Engineer: An aspartate sits in a loop of our target, an SMI1/KNR4 family protein from Prevotella, with several binder side chains gathered around it. We start from a 63-residue minibinder.

The target is: MNKQNTFALKIEGNKQCFGYLEALNTFRFSNNRRFPTSYISFVKQYGYGLTANNFHIYIPLDTYGDSLFIRTNEIRSTYFSDIINGDIWFDIDPNVTPTILRNLYPFASSDNGEYLFWDINSSDDSGEEMDIYITDFRGIELKKVASNLYEFICKITNANSYKEIMPFATQPLPSVFKAYTLNNTILNG

The starting binder is: MLSAEDYRAIFNRAFPDFFPTLERMRELGVDPEVQRVFREGTFRYLRKNIPVFAEPYLAAKRQ

Predicted complex (target, then binder):
């Protein structure tokens, strides 16, 4: 069986919104790296919507509040700040350090309050991918769950692996992408 | 320290309408940004106020 660099989500909805695609070419992280190749492929294939009925994978949008760059900053200014300042009830996992947090780039969230991060200093053999971490739903533990977005989506939709990411789920998530139809003036404006 | 199981039980007790409301918003075509504010606000509020929500759960569990 071939290892496949493909996505197999069935698209639902009337019209996909791909957002500001030029950002995929021009964006650089603080370490001068580009977006992971699997993320670029995902955005170009699906756009913005609800992945597997549970995850919002944020994409570059202009001024819309769900734009990747707005969401990244918002998650850092709230979630990371709340943890670091002790403004939440839980102590964080001791192995979550300021160095690790500086390397984590928020790019998605779940309906259960989990966040997904890239570790921008990680790499696969190709140099084109970044490790993906998820919080537990309490928000205090971080777990590496995939080395690229192809693997992540495969795991959450597969009967043999979905509990690695979602231990309280009773079945794999559906292989569906529900595309959002957003106002073009807001997205392109 | 509360387990992931305890936290889920506390969440479900405190916000029993959360998932039905979110599903209803999606059925009605509510703007995704509004849905996010509801979702994120609920989880952030719980995480910042867990002792208020946890004590009734823990007291009942000790019964």
């Amino acid at each position: 069986m071939n290892k496949q660099n493909t996505f197999a989500l069935k698209i639902e909805g009337n019209k996909q919104c791909f957002g500001y695609l030029e950002a995929l070419n021009t964006f650089r992280f603080s370490n001068n790296r580009r977006f992971p190749t699997s993320y670029i492929s995902f955005v170009k294939q699906y756009g913005y919507g609800l992945t597997a009925n549970n995850f919002h994978i944020y994409i570059p949008l202009d001024t819309y509040g769900d734009s990747l760059f707005i969401r990244t900053n918002e998650i850092r200014s709230t979630y990371f700040s709340d943890i670091i300042n002790g403004d939440i009830w839980f102590d964080i996992d001791p192995n979550v350090t300021p160095t690790i947090l500086r390397n984590l780039y928020p790019f998605a969230s779940s309906d259960n309050g989990e966040y997904l991060f890239w570790d921008i200093n990680s790499s696969d053999d190709s140099g084109e991918e970044m490790d993906i971490y998820i919080t537990d739903f309490r928000g205090i533990e971080l777990k590496k769950v995939a080395s690229n977005l192809y693997e992540f989506i495969c795991k959450i939709t597969n009967a043999n692996s979905y509990k690695e990411i979602m231990p309280f789920a009773t079945q794999p998530l559906p292989s569906v992408f529900k595309a959002y139809t957003l106002n073009n003036t807001i997205l392109n404006g | 320290m509360l387990s992931a199981e305890d936290y889920r039980a506390i969440f479900n007790r405190a916000f029993p309408d959360f998932f039905p409301t979110l599903e209803r918003m999606r059925e009605l075509g509510v703007d995704p940004e509004v849905q996010r504010v509801f979702r994120e606000g609920t989880f952030r509020y719980l995480r910042k106020n867990i002792p208020v929500f946890a004590e009734p759960y823990l007291a009942a569990k000790r019964q």

Analyst: That residue is the target's Asp111. Every structure and outcome here is computed, not measured.

Engineer: The first step is E40D. The binder's Glu40, in helix 3, forms a salt bridge with the target's Arg71 and hydrogen-bonds to and lies against its Tyr115. Would this disrupt binding?

Analyst: No, predicted binding looks undisturbed, and the starting design remains the incumbent, our best so far. The shorter aspartate keeps the salt bridge but loses Tyr115, apparently at little cost.

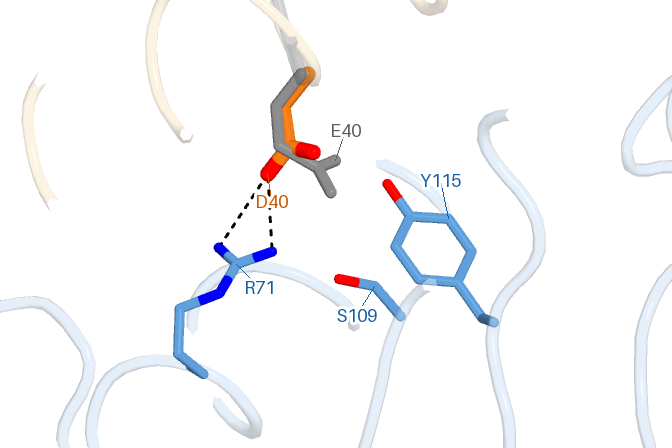
E40D beside the target's Arg71, Ser109 and Tyr115, with the old side chain gray, the new one orange and target residues blue. Here and below, any dashes link polar atoms that lie close in one sampled model; the text goes by what most predictions agree on, which may be fewer bonds.

Engineer: E40K replaces the same glutamate. Is binding up, down or flat?

Analyst: Sharply down in the prediction, so Glu40 stays. Lysine pairs with the target's Glu74 instead, and the binder's Arg36 loses its hydrogen bond to the target's Gly65 backbone. A positive charge probably sits badly so near Arg71.

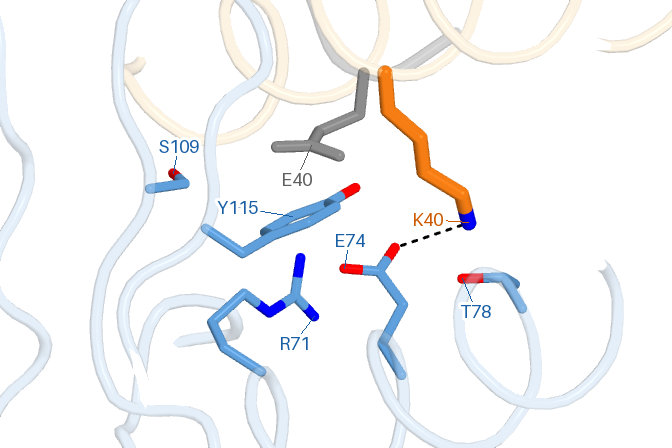
E40K with the target's Arg71, Glu74 and Tyr115.

Engineer: Arg47, in binder helix 3, only grazes the target, around Trp89, Phe137 and Arg138. How does R47H stack up against the incumbent?

Analyst: Roughly level in predicted binding, and it is not kept. Histidine's contacts are faint too, which may explain why little changes.

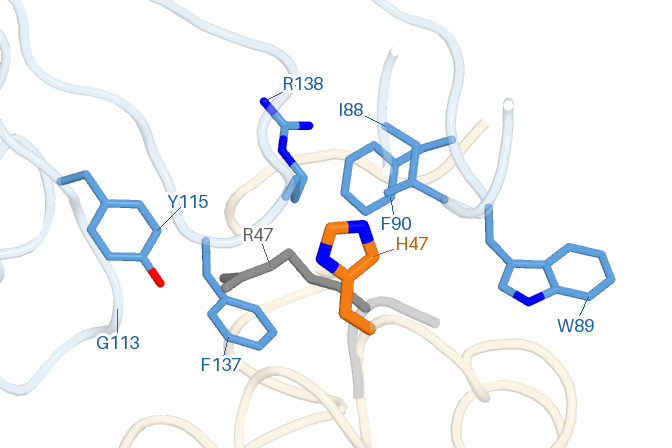
R47H among the target's Trp89, Phe90, Phe137 and Arg138.

Engineer: Phe43, on the same helix, rests on the target's Asp111, Asn112 and Gly113. Does F43H make a better binder?

Analyst: Yes, a better predicted one, and it becomes the incumbent. Histidine still lies against the loop and adds hydrogen bonds to the backbone of Asp111 and Gly113. Its ring nitrogens can satisfy polar groups that phenylalanine merely covers, which likely explains the gain.

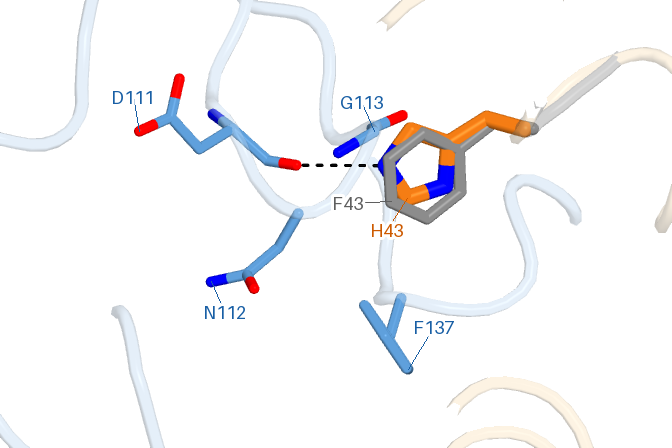
F43H against the target's Asp111, Asn112 and Gly113.

Engineer: The binder's Glu40 now reaches the target's Ser109 as well as Arg71 and Tyr115. What's the likely effect of E40P?

Analyst: Likely a large loss in binding, and it is dropped. The complex cannot be modelled reliably, so there are no contacts to read. Proline lacks a backbone amide hydrogen and probably distorts this central helix.

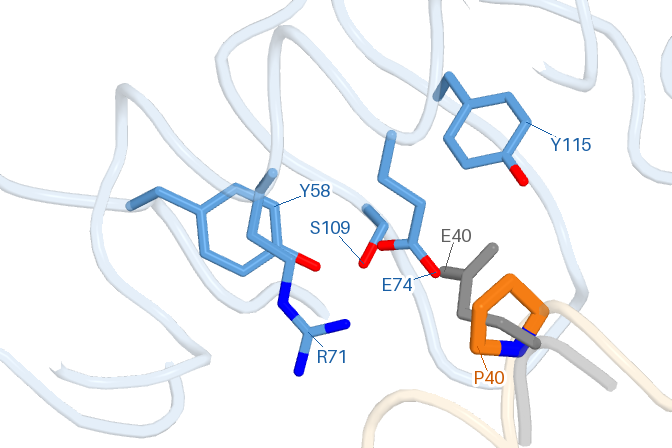
E40P with the target's Arg71, Ser109 and Tyr115.

Engineer: Ala4, in binder helix 1, touches the target's Arg138 and Phe168. Does the A4E variant hold on more tightly?

Analyst: Seemingly yes, by the prediction, and it takes over as incumbent. Glutamate extends the packing to the target's Asp136 and Phe137 and hydrogen-bonds to the Phe137 backbone. That extra reach appears to outweigh having the target's negative Glu114 and Asp136 nearby.

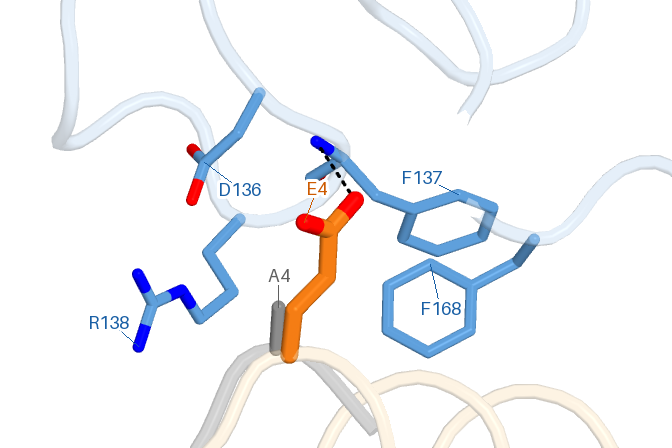
A4E beside the target's Asp136, Phe137, Arg138 and Phe168.

Engineer: Next come F19W, E33V and F53L together. The binder's Phe19, in helix 2, touches the target's Asp111. In helix 3, Glu33 lies on the target's Tyr64 with a backbone hydrogen bond, and Phe53 has no lasting contact. Would these disrupt binding?

Analyst: No, they enhance predicted binding, and all three carry forward. Trp19 spans the target's Asp111 and Asn112, Val33 lies along its Tyr64, Gly65 and Asp66, and Leu53 stays clear. Broader packing may help, as may removing an acid near Asp66, but no single substitution can take the credit.

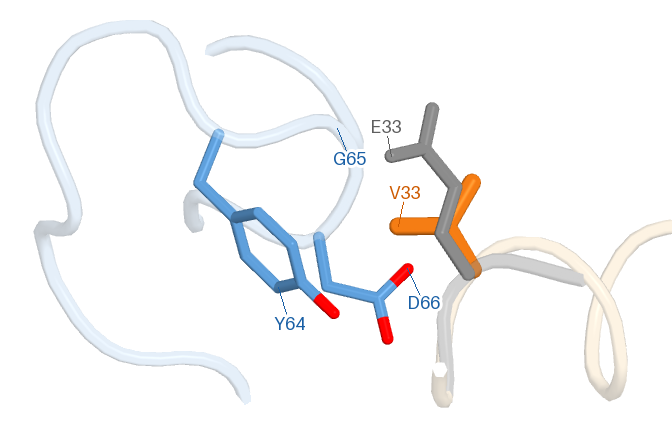
E33V along the target's Tyr64, Gly65 and Asp66.

Engineer: Now Y7L, W19F and V33D. Tyr7, in binder helix 1, sits on the target's Phe137 and Arg138, while Trp19 and Val33 make the contacts just described. Up, down or flat?

Analyst: Down, as modelled, so the incumbent stands. Leu7 adds the target's Phe90, but Phe19 gives up Asn112 and Asp33 retains only Tyr64. The binder's Leu2 also loses its backbone hydrogen bond to the target's Arg138. This fits a preference for broad coverage of the loops, though the causes are entangled.

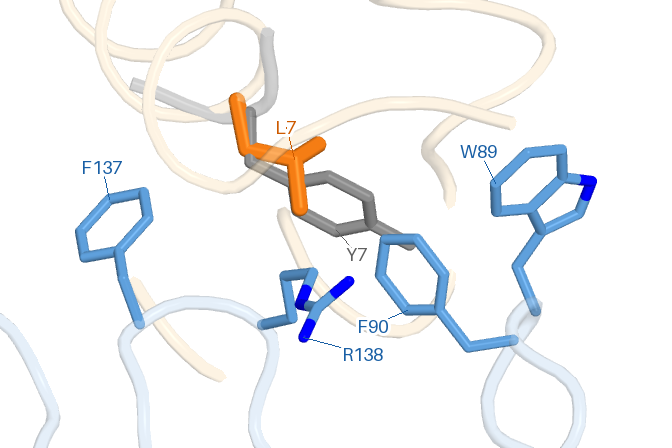
Y7L near the target's Phe90, Phe137 and Arg138.

Engineer: Glu5, in binder helix 1, leans on the target's Phe168. How does E5F compare with the incumbent?

Analyst: Predicted binding is roughly level, so Glu5 stays. Phenylalanine touches the same residue, and pairing the aromatic rings brings no evident benefit.

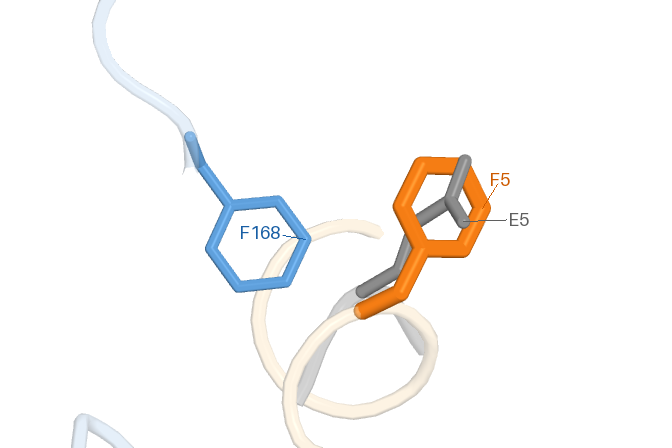
E5F next to the target's Phe168.

Engineer: R39K, E40Y and P51M all fall in binder helix 3. Arg39 pairs with the target's Asp111, Glu40 meets its Arg71 and Tyr115, and Pro51 rests on its Trp89. Do they make a better binder?

Analyst: No, a worse one in the prediction, and none is kept. Lys39 preserves the salt bridge and hydrogen-bonds to the target's His56. Tyr40 trades Arg71 for the target's Thr78, and Met51 leaves Trp89, only brushing Phe90. The bulk at 40 or the lost tryptophan contact could be responsible.

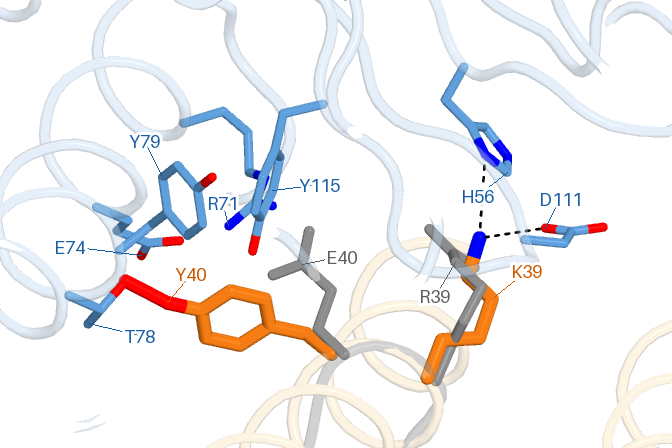
E40Y and R39K with the target's His56, Arg71, Thr78, Asp111 and Tyr115.

Engineer: Consider W19Y, P32A and R47V. The binder's Trp19 covers the target's Asp111 and Asn112, and Pro32, early in helix 3, touches its Tyr180 and Leu182. In the incumbent, Arg47 hydrogen-bonds to the target backbone at Gly113, Phe137 and Arg138. What's the likely effect?

Analyst: Likely a loss in binding, so the incumbent stays. Tyr19 swaps its packing for a hydrogen bond to Asn112, and Ala32 loses Leu182. Val47 touches the target's Ile88 but cannot replace arginine's hydrogen bonds. Any of these might contribute.

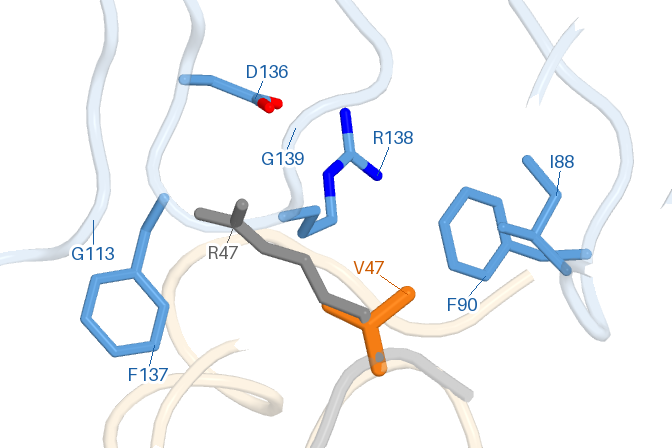
R47V among the target's Ile88, Gly113, Phe137 and Arg138.

Engineer: Leu22, in binder helix 2, lies against the target's Asp111. Does the L22A variant grip more tightly?

Analyst: Seemingly not; its predicted grip loosens greatly, and Leu22 stays. Alanine makes no stable target contact, and farther away the binder's Phe11 loses the target's Phe137. One lost contact at 22 hardly explains so large a drop, so leucine may also brace the binder's helices.

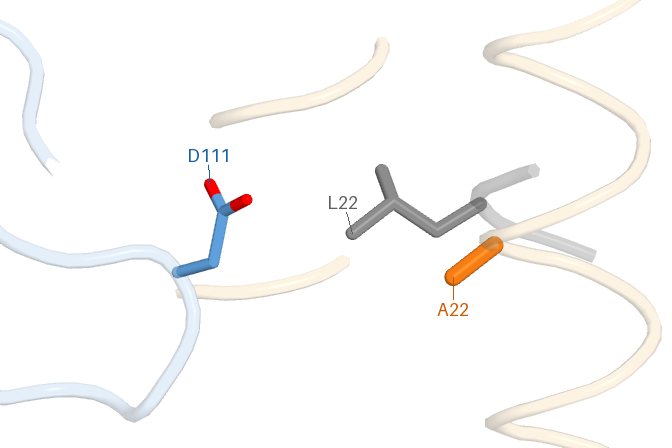
L22A opposite the target's Asp111.

Engineer: Then R39Y, L46R and K48S, in binder helix 3. Arg39 pairs with the target's Asp111 and Leu46 touches its Phe137. Lys48 forms salt bridges with its Asp82 and Asp87, plus a backbone hydrogen bond to Trp89. Would these disrupt binding?

Analyst: Yes, predicted binding suffers, and they are discarded. Tyr39 hydrogen-bonds to the target's His56, Arg46 to its Asn112 and Phe137 backbone, and Ser48 to its Asp87 backbone. The salt bridges from 39 and 48 disappear, and the new bonds may not compensate, but the substitutions cannot be judged separately.

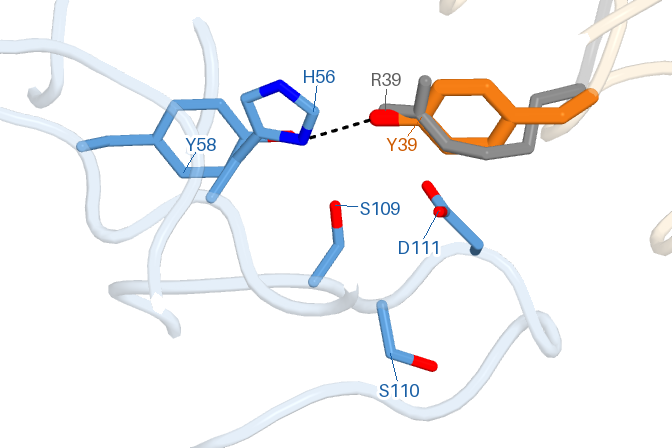
R39Y beside the target's His56 and Asp111.

Engineer: E40Q removes the binder charge that pairs with the target's Arg71, next to Tyr115. Up, down or flat?

Analyst: Flat in the prediction, so Glu40 remains. Glutamine hydrogen-bonds to the target's Tyr58, Arg71 and Ser109. A neutral polar group evidently serves about as well as an acid.

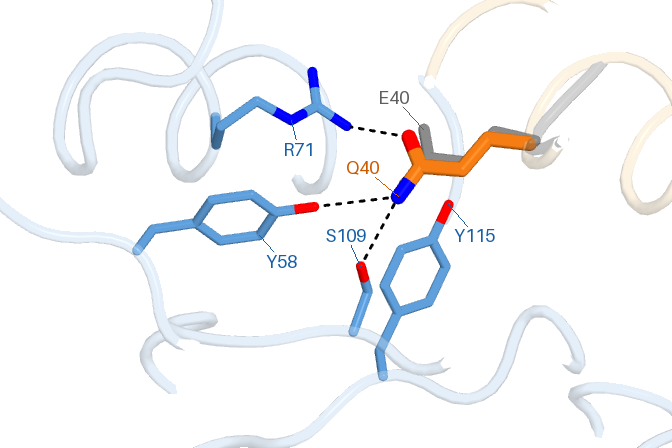
E40Q with the target's Tyr58, Arg71, Ser109 and Tyr115.

Engineer: Now E40Q comes with R44N and K48V. Arg44, also in binder helix 3, touches the target's Thr78 and pairs with its Asp82, while Glu40 and Lys48 have their salt bridges. How does that stack up?

Analyst: Roughly level in computed binding, with no change of incumbent. Gln40 hydrogen-bonds to the target's Tyr115, Asn44 just grazes that ring, and Val48 rests on the target's Trp89. All their salt bridges are gone, so these seem dispensable, unless valine's packing offsets the loss.

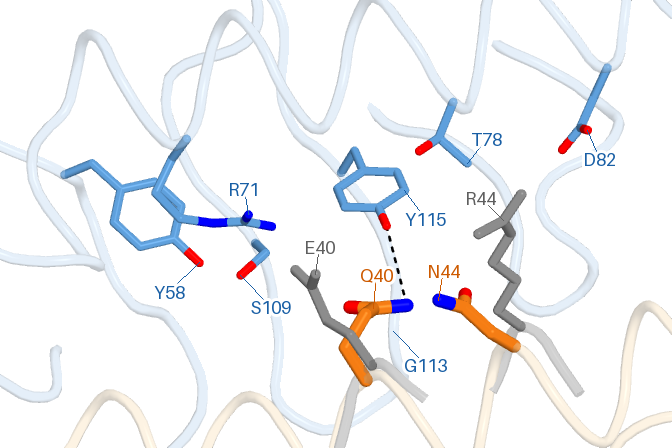
E40Q and R44N near the target's Arg71, Thr78, Asp82 and Tyr115.

Engineer: E5V replaces the binder glutamate that leans on the target's Phe168. Does it make a better binder?

Analyst: No, it is predicted to be no different, and it is not kept. Valine touches Phe168 just as glutamate and phenylalanine do, suggesting a tolerant position.

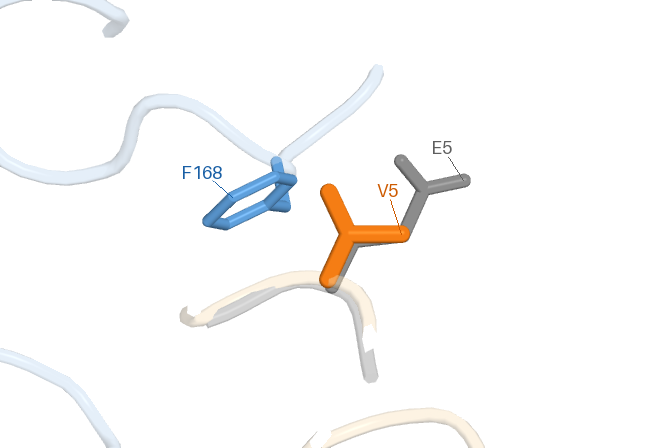
E5V next to the target's Phe168.

Engineer: Which design is best overall?

Analyst: The one carrying A4E, F19W, E33V, F43H and F53L. Its predicted binding is far better than the starting design's, and its interface is modelled with confidence.

Its sequence is: MLSEEDYRAIFNRAFPDFWPTLERMRELGVDPVVQRVFREGTHRYLRKNIPVLAEPYLAAKRQ

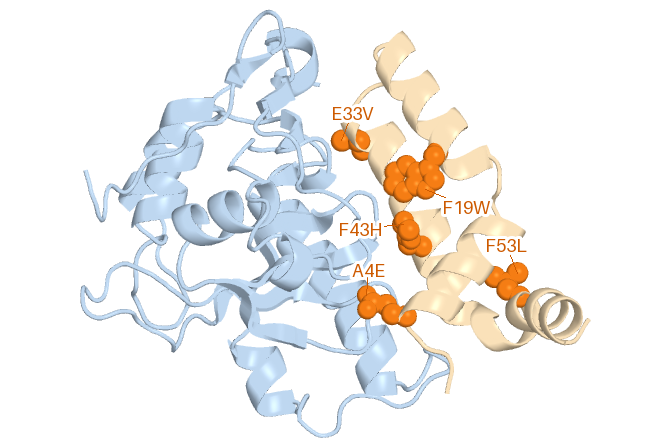
The whole final complex, with the target pale blue, the binder pale orange and side chains that differ from the start as orange spheres.

Engineer: What does this target want from a binder?

Analyst: The predictions favor close coverage of the target's loop from Asp111 to Gly113, with a hydrogen-bonding histidine at binder position 43 and leucine's bulk at 22. They also favor glutamate at 4, reaching the target's Phe137 backbone. Binder Trp19 and Val33, which broaden the packing, and Arg39 and Arg47, which grip Asp111 and the target backbone, look worth keeping, though their support comes only from combined substitutions.

Facing the target's Arg71, binder position 40 suits a modest acidic or neutral polar side chain. Position 5 is permissive, and the salt bridges from 44 and 48 appear replaceable. The clearest things the predictions advise against are lysine or proline at 40 and trimming Leu22 to alanine.